Target: PTS sugar transporter subunit IIB, from Lactobacillus.

Target sequence: MAKVPSVFFICGNGLGSSLACQMEADDAFKEAGIDVNSNHDSISAAPSLNADVIVSASNFKSQFDNTQIDPHTQIVYLDNIVDKEEIKKKVLPIVKQIARK

Starting binder: NRRKREIIEVIEELEETFESLYFAFYFLNKLIEKYKREGGGGDEEYFRRKLRELKEAIEKDIKRIRELIKEIIENN

The two are predicted to dock like this:
Amino acid sequence: MAKVPSVFFICGNGLGSSLACQMEADDAFKEAGIDVNSNHDSISAAPSLNADVIVSASNFKSQFDNTQIDPHTQIVYLDNIVDKEEIKKKVLPIVKQIARK
Amino acid sequence: NRRKREIIEVIEELEETFESLYFAFYFLNKLIEKYKREGGGGDEEYFRRKLRELKEAIEKDIKRIRELIKEIIENN
């Protein structure tokens, strides 16, 4: 059995936006048939997360630059957090690669 | 969160949280439209679970907005 990637959806401190992104991404994961351990949280929780991938919006990049994140965690930035096609293009390849390790 | 912050930082977080609430309502609207279209023939357990998740996120964002506004009002 391949590893189940741990993905956290984080959009600053807002929980509604991170959940909305997670819900679109979960649909994309289901369509692709990939098993993912998906969660959402606020950026204040990011230093304590044990995540393989963090998915966030481009406008929060500077906040992540000022936050200590595990160097093994991959951070993916979306221009439109509810754009399923952007999620498939940017997130799905990374999650698939992690699952095969 | 234990140290006093600049008012501009609080205003920026308020803006972020308001935008977050907008996305929660956006998805709530999508979820409701999907349920109406399917006439309850879809996965009702999935629908109820997503509503519960949205309710919790909306409640936390609203609570945070109220806290941030209070901080601005009292922070002089």

Every structure and every ranking here is computed, with the predicted complexes scored at the binding interface; none of it is measured.

### Glutamate 13 to leucine

Glu13 sits on the binder's first helix, where it hydrogen-bonds to the target's Asn13 and lies against it. What happens when this charged side chain becomes an oily one, glutamate 13 to leucine?

The mutant ranks worse than the starting design, which stays the best design so far. The model offers no reliable placement for Leu13, so the old contact with Asn13 can't be counted on. A likely reason is that leucine's side chain cannot hydrogen-bond to a polar neighbor.

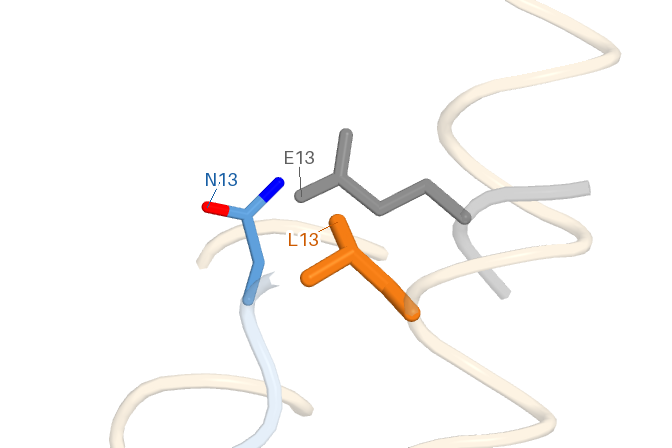
Glutamate 13 to leucine beside the target's Asn13, with the old side chain in gray, the new one in orange and the target in blue; the mutant is laid onto the earlier design's pose. Dashes in these pictures mark polar contacts in a single prediction; the text counts only contacts that most of the models share.

### Phenylalanine 23 to glycine

Phe23, also on the first helix, rests against the target's Ser17, Ile81 and Val82. Does the interface need a side chain here, or will phenylalanine 23 to glycine do?

By the score, this mutant is inferior, and the mutation is not kept. Gly23 has no dependable position in the model. Glycine has no side chain to cover Ile81 and Val82, which probably accounts for the loss.

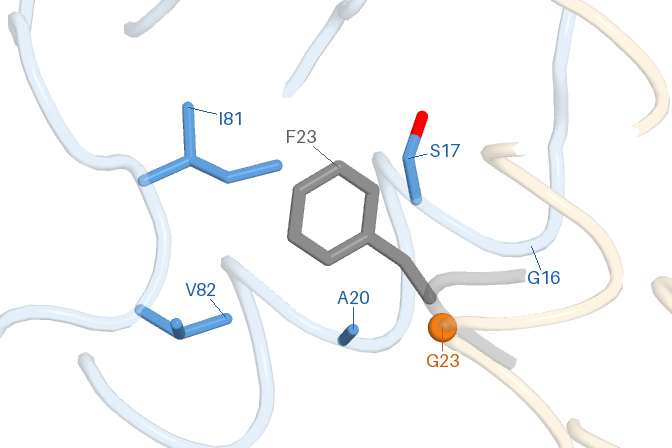
Phenylalanine 23 to glycine, near the target's Ser17, Ile81 and Val82.

### Phenylalanine 23 to histidine

The same position can be given a ring that is smaller and more polar. How does phenylalanine 23 to histidine compare?

It comes out about level with the best design so far, which is left unchanged. His23 still touches the target's Ser17 and Ile81 and gains a hydrogen bond to Ser17, but it gives up Val82. Elsewhere, the binder's Glu16 loses its hydrogen bond to the target's Gln63. Gains and losses may roughly cancel.

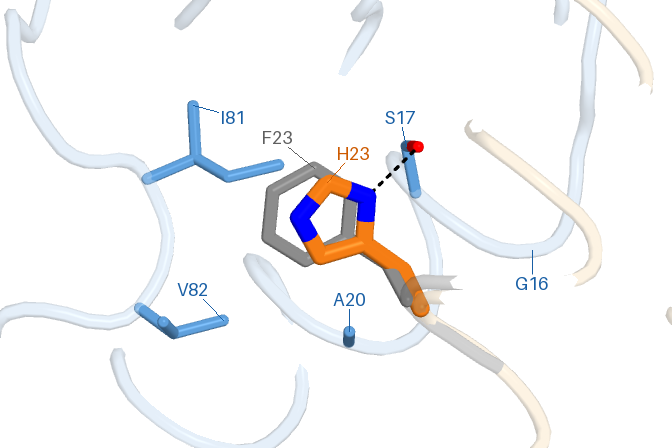
Phenylalanine 23 to histidine, near the target's Ser17, Ile81 and Val82.

### Phenylalanine 23 to threonine, with glutamate 53 to glutamine

This mutant carries two mutations: phenylalanine 23 to threonine on the first helix, and glutamate 53 to glutamine on the second, where Glu53 lies against the target's Leu19. Can a small side chain replace the ring while a neutral one replaces the charge?

The pair is computed to be unfavorable, and neither mutation is carried forward. Neither new residue is placed with confidence. Threonine is much smaller than phenylalanine and may cover too little, but the two mutations are not separated here.

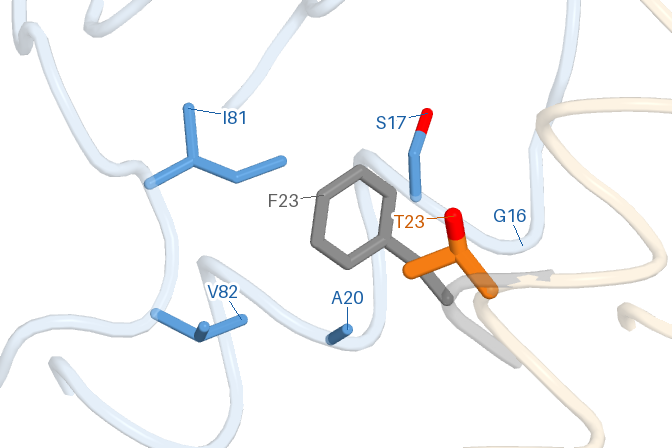
Phenylalanine 23 to threonine, near the target's Ser17, Ile81 and Val82.

### Phenylalanine 27 to isoleucine, with aspartate 61 to isoleucine

Phe27 on the first helix touches the target's Ala20 and Met23. Asp61 on the second lies against Leu15 and hydrogen-bonds to the target backbone at Leu15 and Gly16. What if both become isoleucine?

The double mutant ranks worse, so the starting design still leads. The model settles on no clear position for either isoleucine. At 61, an oily side chain cannot replace aspartate's hydrogen bonds, a plausible part of the cost, though the share of each mutation is unknown.

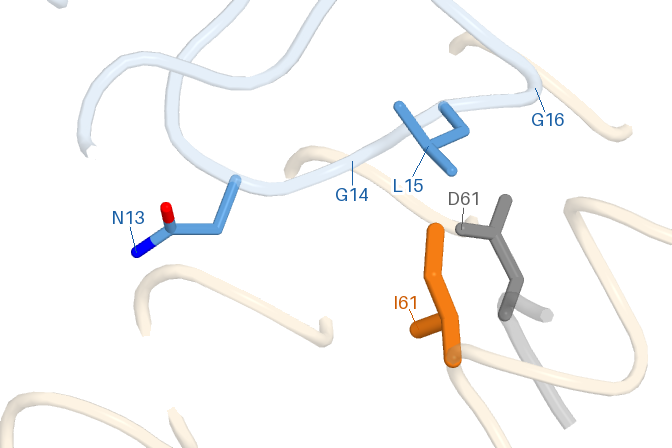
Aspartate 61 to isoleucine, near the target's Asn13, Gly14, Leu15 and Gly16; the mutant is laid onto the earlier design's pose.

### Glutamate 12 to arginine, with phenylalanine 27 to tyrosine

Position 27 is changed again, this time keeping the ring: phenylalanine 27 to tyrosine. With it comes glutamate 12 to arginine, at a first-helix position with no steady target contact. Does the pair help?

It ranks better and becomes the best design so far, with both mutations kept. Tyr27 holds on to the target's Ala20, exchanges Met23 for Glu24, and may suit that polar neighbor through its hydroxyl. Arg12 still makes no steady contact. Glu16 shifts its hydrogen bond from Gln63 to Asn13, and Asp61 now also touches Gly14. Which mutation earns the gain is not settled.

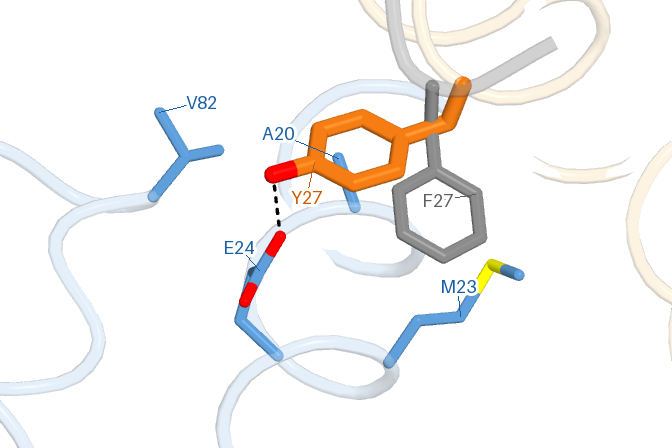
Phenylalanine 27 to tyrosine, near the target's Ala20, Met23, Glu24 and Val82.

### Glutamate 16 to proline, with tyrosine 46 to leucine

Glu16, in the first helix, hydrogen-bonds to the target's Asn13 and lies against Phe60. Tyr46, in the second, has no steady contact. How does the design take glutamate 16 to proline together with tyrosine 46 to leucine?

It drops far down the ranking, and both mutations are discarded. Neither new side chain has a trustworthy position. Proline tends to disrupt a helix when placed inside one, so it is the natural suspect, though the pair leaves this unproven.

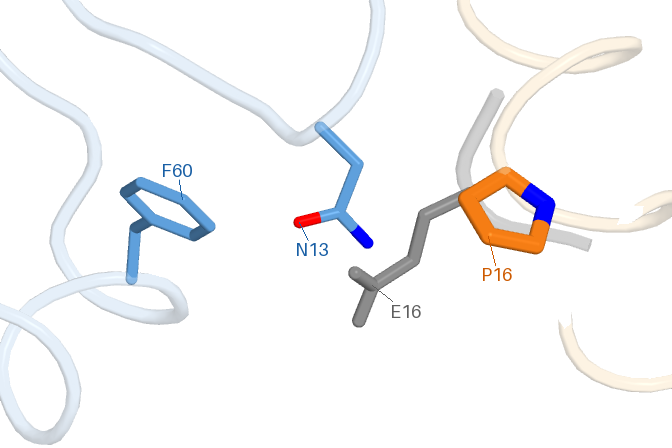
Glutamate 16 to proline, near the target's Asn13 and Phe60.

### Glutamate 13 to histidine

In the best design so far, Glu13 lies against the target's Asn13 without a hydrogen bond. Would a polar ring serve as well, through glutamate 13 to histidine?

The mutant ranks far worse, and glutamate stays. His13 is not confidently placed. Histidine lacks glutamate's negative charge, which may matter, but one modest contact with Asn13 does not explain so large a fall.

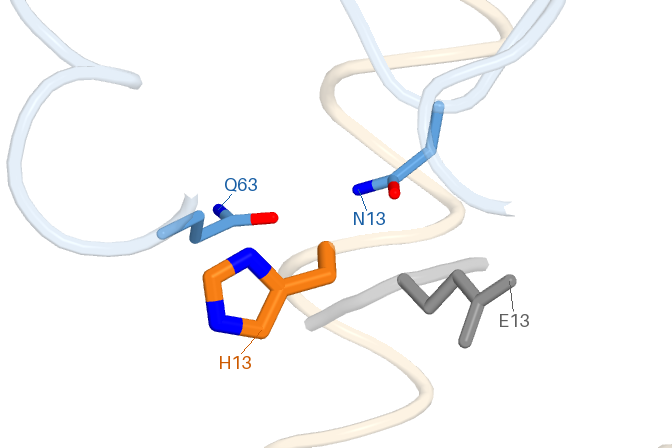
Glutamate 13 to histidine, near the target's Asn13 and Gln63; the mutant is laid onto the earlier design's pose.

### Arginine 64 to tyrosine

Arg64, on the second helix, has no steady contact with the target. Can arginine 64 to tyrosine put this position to use?

The mutant is superior by the score and becomes the best design so far. Tyr64 now lies against the target's Asn13 and hydrogen-bonds to it, a fitting role for a side chain that is both flat and polar. Glu16 returns its hydrogen bond from Asn13 to Gln63, and Ser20 gains one to Ser17. As the only mutation, it can be credited with the improvement.

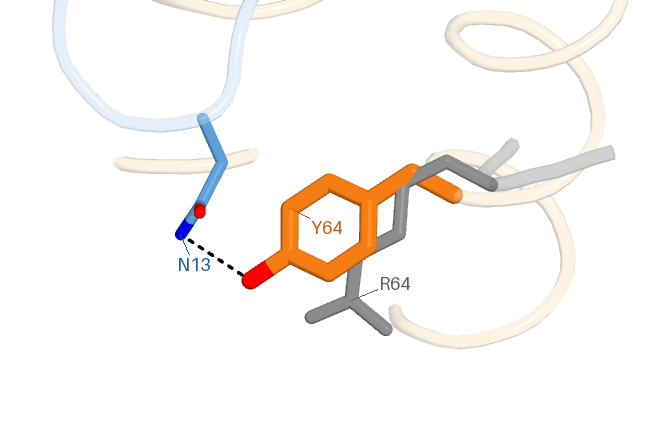
Arginine 64 to tyrosine, beside the target's Asn13.

### Glutamate 13 to glutamine, with leucine 54 to alanine

Glu13 now has only a light contact with the target's Asn13, while Leu54 on the second helix sits against Leu19. Can the design absorb glutamate 13 to glutamine and leucine 54 to alanine together?

It ranks far worse, and neither mutation is kept. Both new residues lack a dependable pose. Alanine is smaller than leucine and probably fills less space beside Leu19, but glutamine 13 may share the blame.

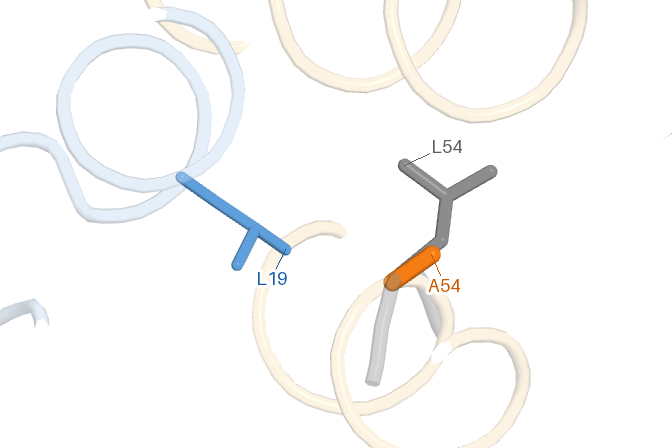
Leucine 54 to alanine, beside the target's Leu19.

### Glutamate 9 to aspartate, with tyrosine 64 to leucine

Glu9, on the first helix, has no steady target contact; Tyr64 has its contact and hydrogen bond with Asn13. What follows from glutamate 9 to aspartate plus tyrosine 64 to leucine?

The score falls heavily, and the best design so far keeps both original residues. Neither replacement is placed reliably. Leucine has neither the ring nor the hydroxyl of tyrosine, which may explain much of the drop, although aspartate 9 is not tested alone.

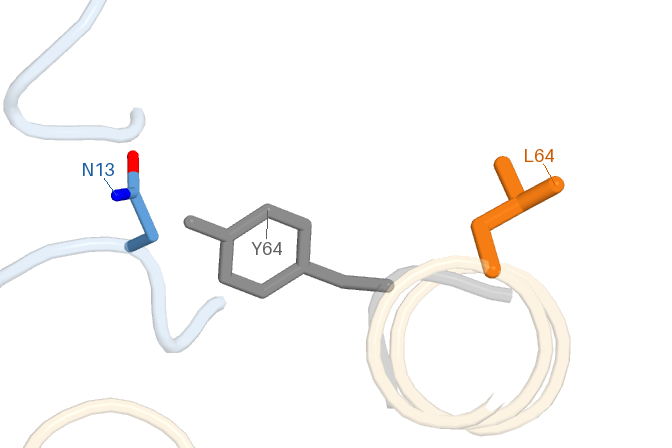
Tyrosine 64 to leucine, beside the target's Asn13; the mutant is laid onto the earlier design's pose.

### Glutamate 16 to phenylalanine, with phenylalanine 23 to tyrosine

Glu16 touches the target's Phe60 and hydrogen-bonds to Gln63. Phe23 lies against Ser17, Ala20, Ile81 and Val82. Do glutamate 16 to phenylalanine and phenylalanine 23 to tyrosine shift the balance?

Hardly: the mutant ranks about even, and the best design so far is unchanged. Phe16 keeps Phe60 but loses the hydrogen bond to Gln63, while Tyr23 retains all four of its neighbors. Similar size and a shared ring probably let tyrosine stand in for phenylalanine.

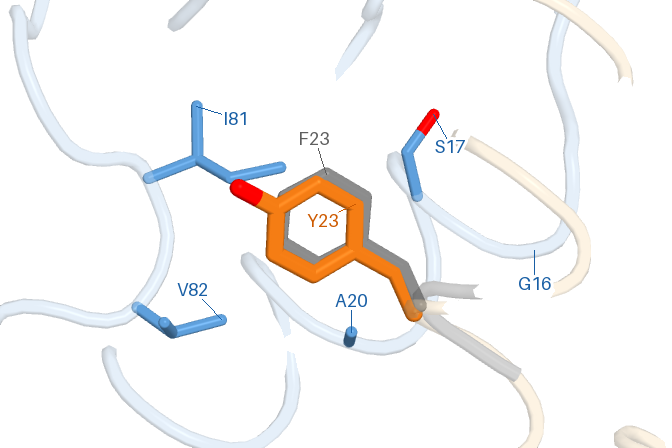
Phenylalanine 23 to tyrosine, near the target's Ser17, Ala20, Ile81 and Val82.

### Glutamate 53 to methionine

Glu53, on the second helix, is a charged residue lying against the target's oily Leu19. What does glutamate 53 to methionine do?

It is computed to be favorable, and the mutant becomes the best design so far. The listed contact is the same, Leu19 before and after. The likely difference is in its character: methionine is uncharged and suits an oily partner better than glutamate does.

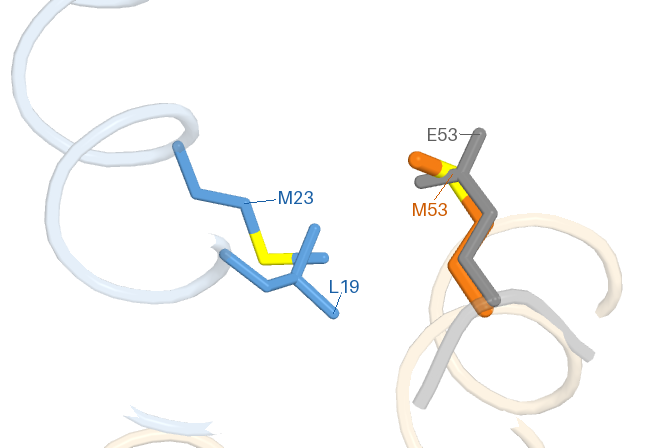
Glutamate 53 to methionine, near the target's Leu19 and Met23.

### Serine 20 to isoleucine

Ser20, on the first helix, touches the target's Gly14 and hydrogen-bonds to Ser17 and to the backbone of Gly16 and Ser17. Could a larger, oily side chain do better, through serine 20 to isoleucine?

No, it ranks far worse, and serine stays. The model cannot place Ile20 with confidence. Isoleucine's side chain cannot form hydrogen bonds, so the loss of serine's network is a reasonable explanation.

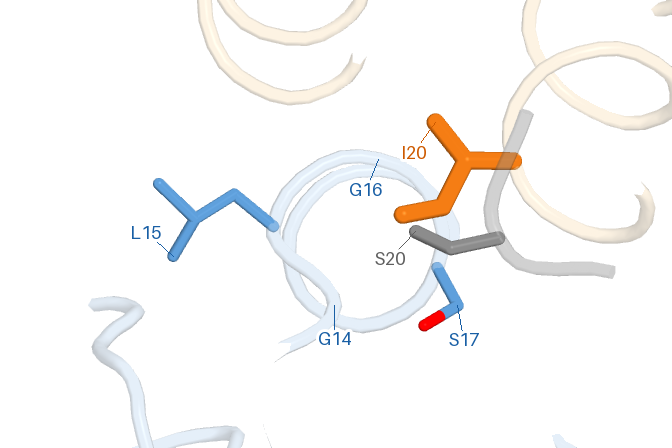
Serine 20 to isoleucine, near the target's Gly14, Leu15, Gly16 and Ser17; the mutant is laid onto the earlier design's pose.

### Serine 20 to leucine, with leucine 54 to phenylalanine

Here serine 20 to leucine is joined by leucine 54 to phenylalanine, at a position that now only grazes the target's Leu19. Can added bulk on both helices pay off?

The mutant is far inferior by the score, and both mutations are dropped. Yet contacts increase: Leu20 reaches Gly14, Ser17 and Phe60, Phe54 reaches Leu19, Ala20 and Met23, and Tyr27 gains Glu24 and Val82. Tyr26 loses Val82, and the hydrogen bonds of Ser20 are gone. Those lost bonds may outweigh the extra contact, though the mutations are not separated.

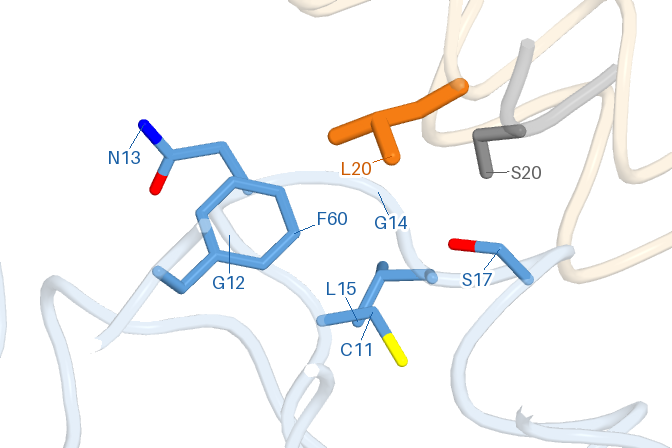
Serine 20 to leucine, near the target's Gly14, Ser17 and Phe60.

### Phenylalanine 23 to tyrosine, with tyrosine 64 to glutamine

Phenylalanine 23 to tyrosine returns, now beside tyrosine 64 to glutamine. Tyr64 lies against the target's Asn13. Is a polar side chain without a ring enough there?

The pair ranks far worse and is not adopted. Neither new residue has a firm position. Tyrosine 23 held level in its earlier pairing, so suspicion falls on the loss of the ring at 64, but this mutant alone cannot confirm it.

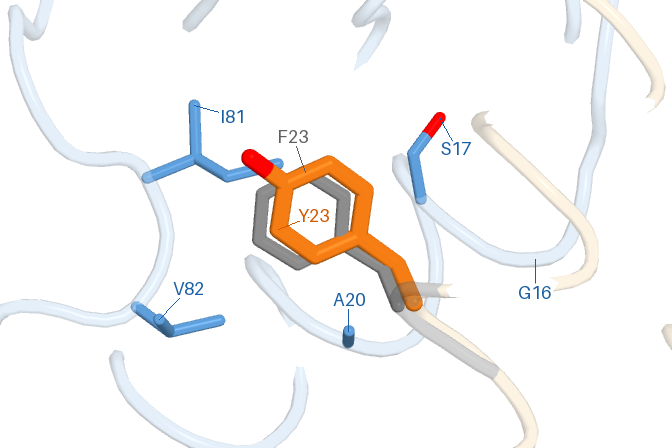
Phenylalanine 23 to tyrosine, near the target's Ser17, Ile81 and Val82.

### Phenylalanine 23 to valine, with lysine 50 to arginine

Phe23 touches the target's Ser17, Ile81 and Val82; Lys50, on the second helix, lies against Met23. What comes of phenylalanine 23 to valine combined with lysine 50 to arginine?

The mutant ranks better and takes over as the best design so far, with both mutations kept. Val23 holds Ser17 and Ile81 but gives up Val82. Arg50 keeps Met23, hydrogen-bonds to its backbone and forms a salt bridge with Asp27, a natural match of opposite charges. Tyr27 also gains hydrogen bonds to Glu24. Arg50 plausibly drives the gain, but the pair does not prove it.

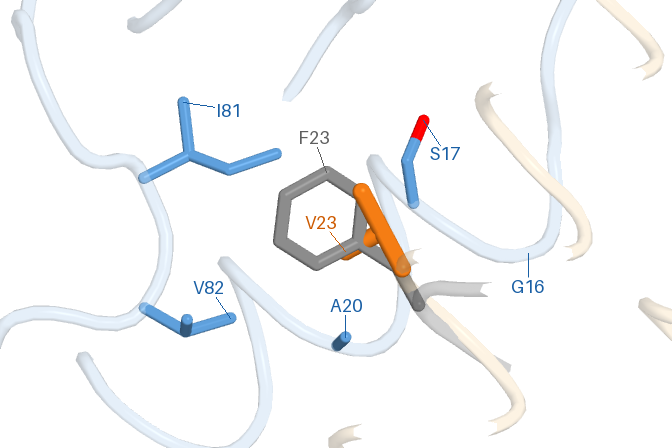
Phenylalanine 23 to valine, near the target's Ser17, Ile81 and Val82.

### What this target wants from a binder

The last mutant is the overall best, and it ranks far better than the starting design. It carries arginine 12, valine 23, tyrosine 27, arginine 50, methionine 53 and tyrosine 64.

Final design: NRRKREIIEVIRELEETFESLYVAFYYLNKLIEKYKREGGGGDEEYFRRRLRMLKEAIEKDIKYIRELIKEIIENN

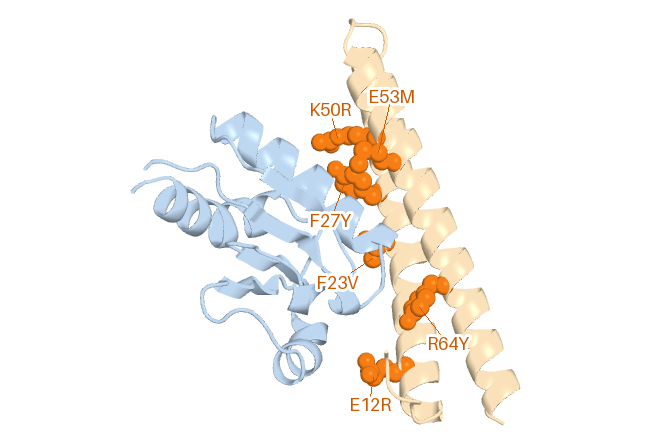
The whole final complex, with the target in pale blue, the binder in pale orange and the side chains that differ from the start as orange spheres.

The predictions favor a small, hydrogen-bonding serine at binder position 20, facing the target's Gly14 to Ser17 stretch; both oily replacements fall far, one of them in a pair. Aspartate 61 serves the same stretch, and its only replacement, isoleucine, fails in company. Tyrosine is favored at 64, against Asn13, where leucine and glutamine both sit in failing pairs.

Along the target's helix from Leu19 to Asp27, the predictions favor methionine at 53, and probably tyrosine at 27 and arginine at 50, the latter facing Asp27. Leucine 54 is best left alone, since smaller and larger replacements both appear in poor mutants. Position 23 is more forgiving: histidine and tyrosine can hold level and valine appears in the best design, but glycine fails and threonine sits in a failing pair.

Glutamate 13 also seems worth keeping, for reasons the contacts do not explain. Above all, avoid trading hydrogen bonds for oily bulk near Gly14 to Ser17, and avoid proline within the first helix.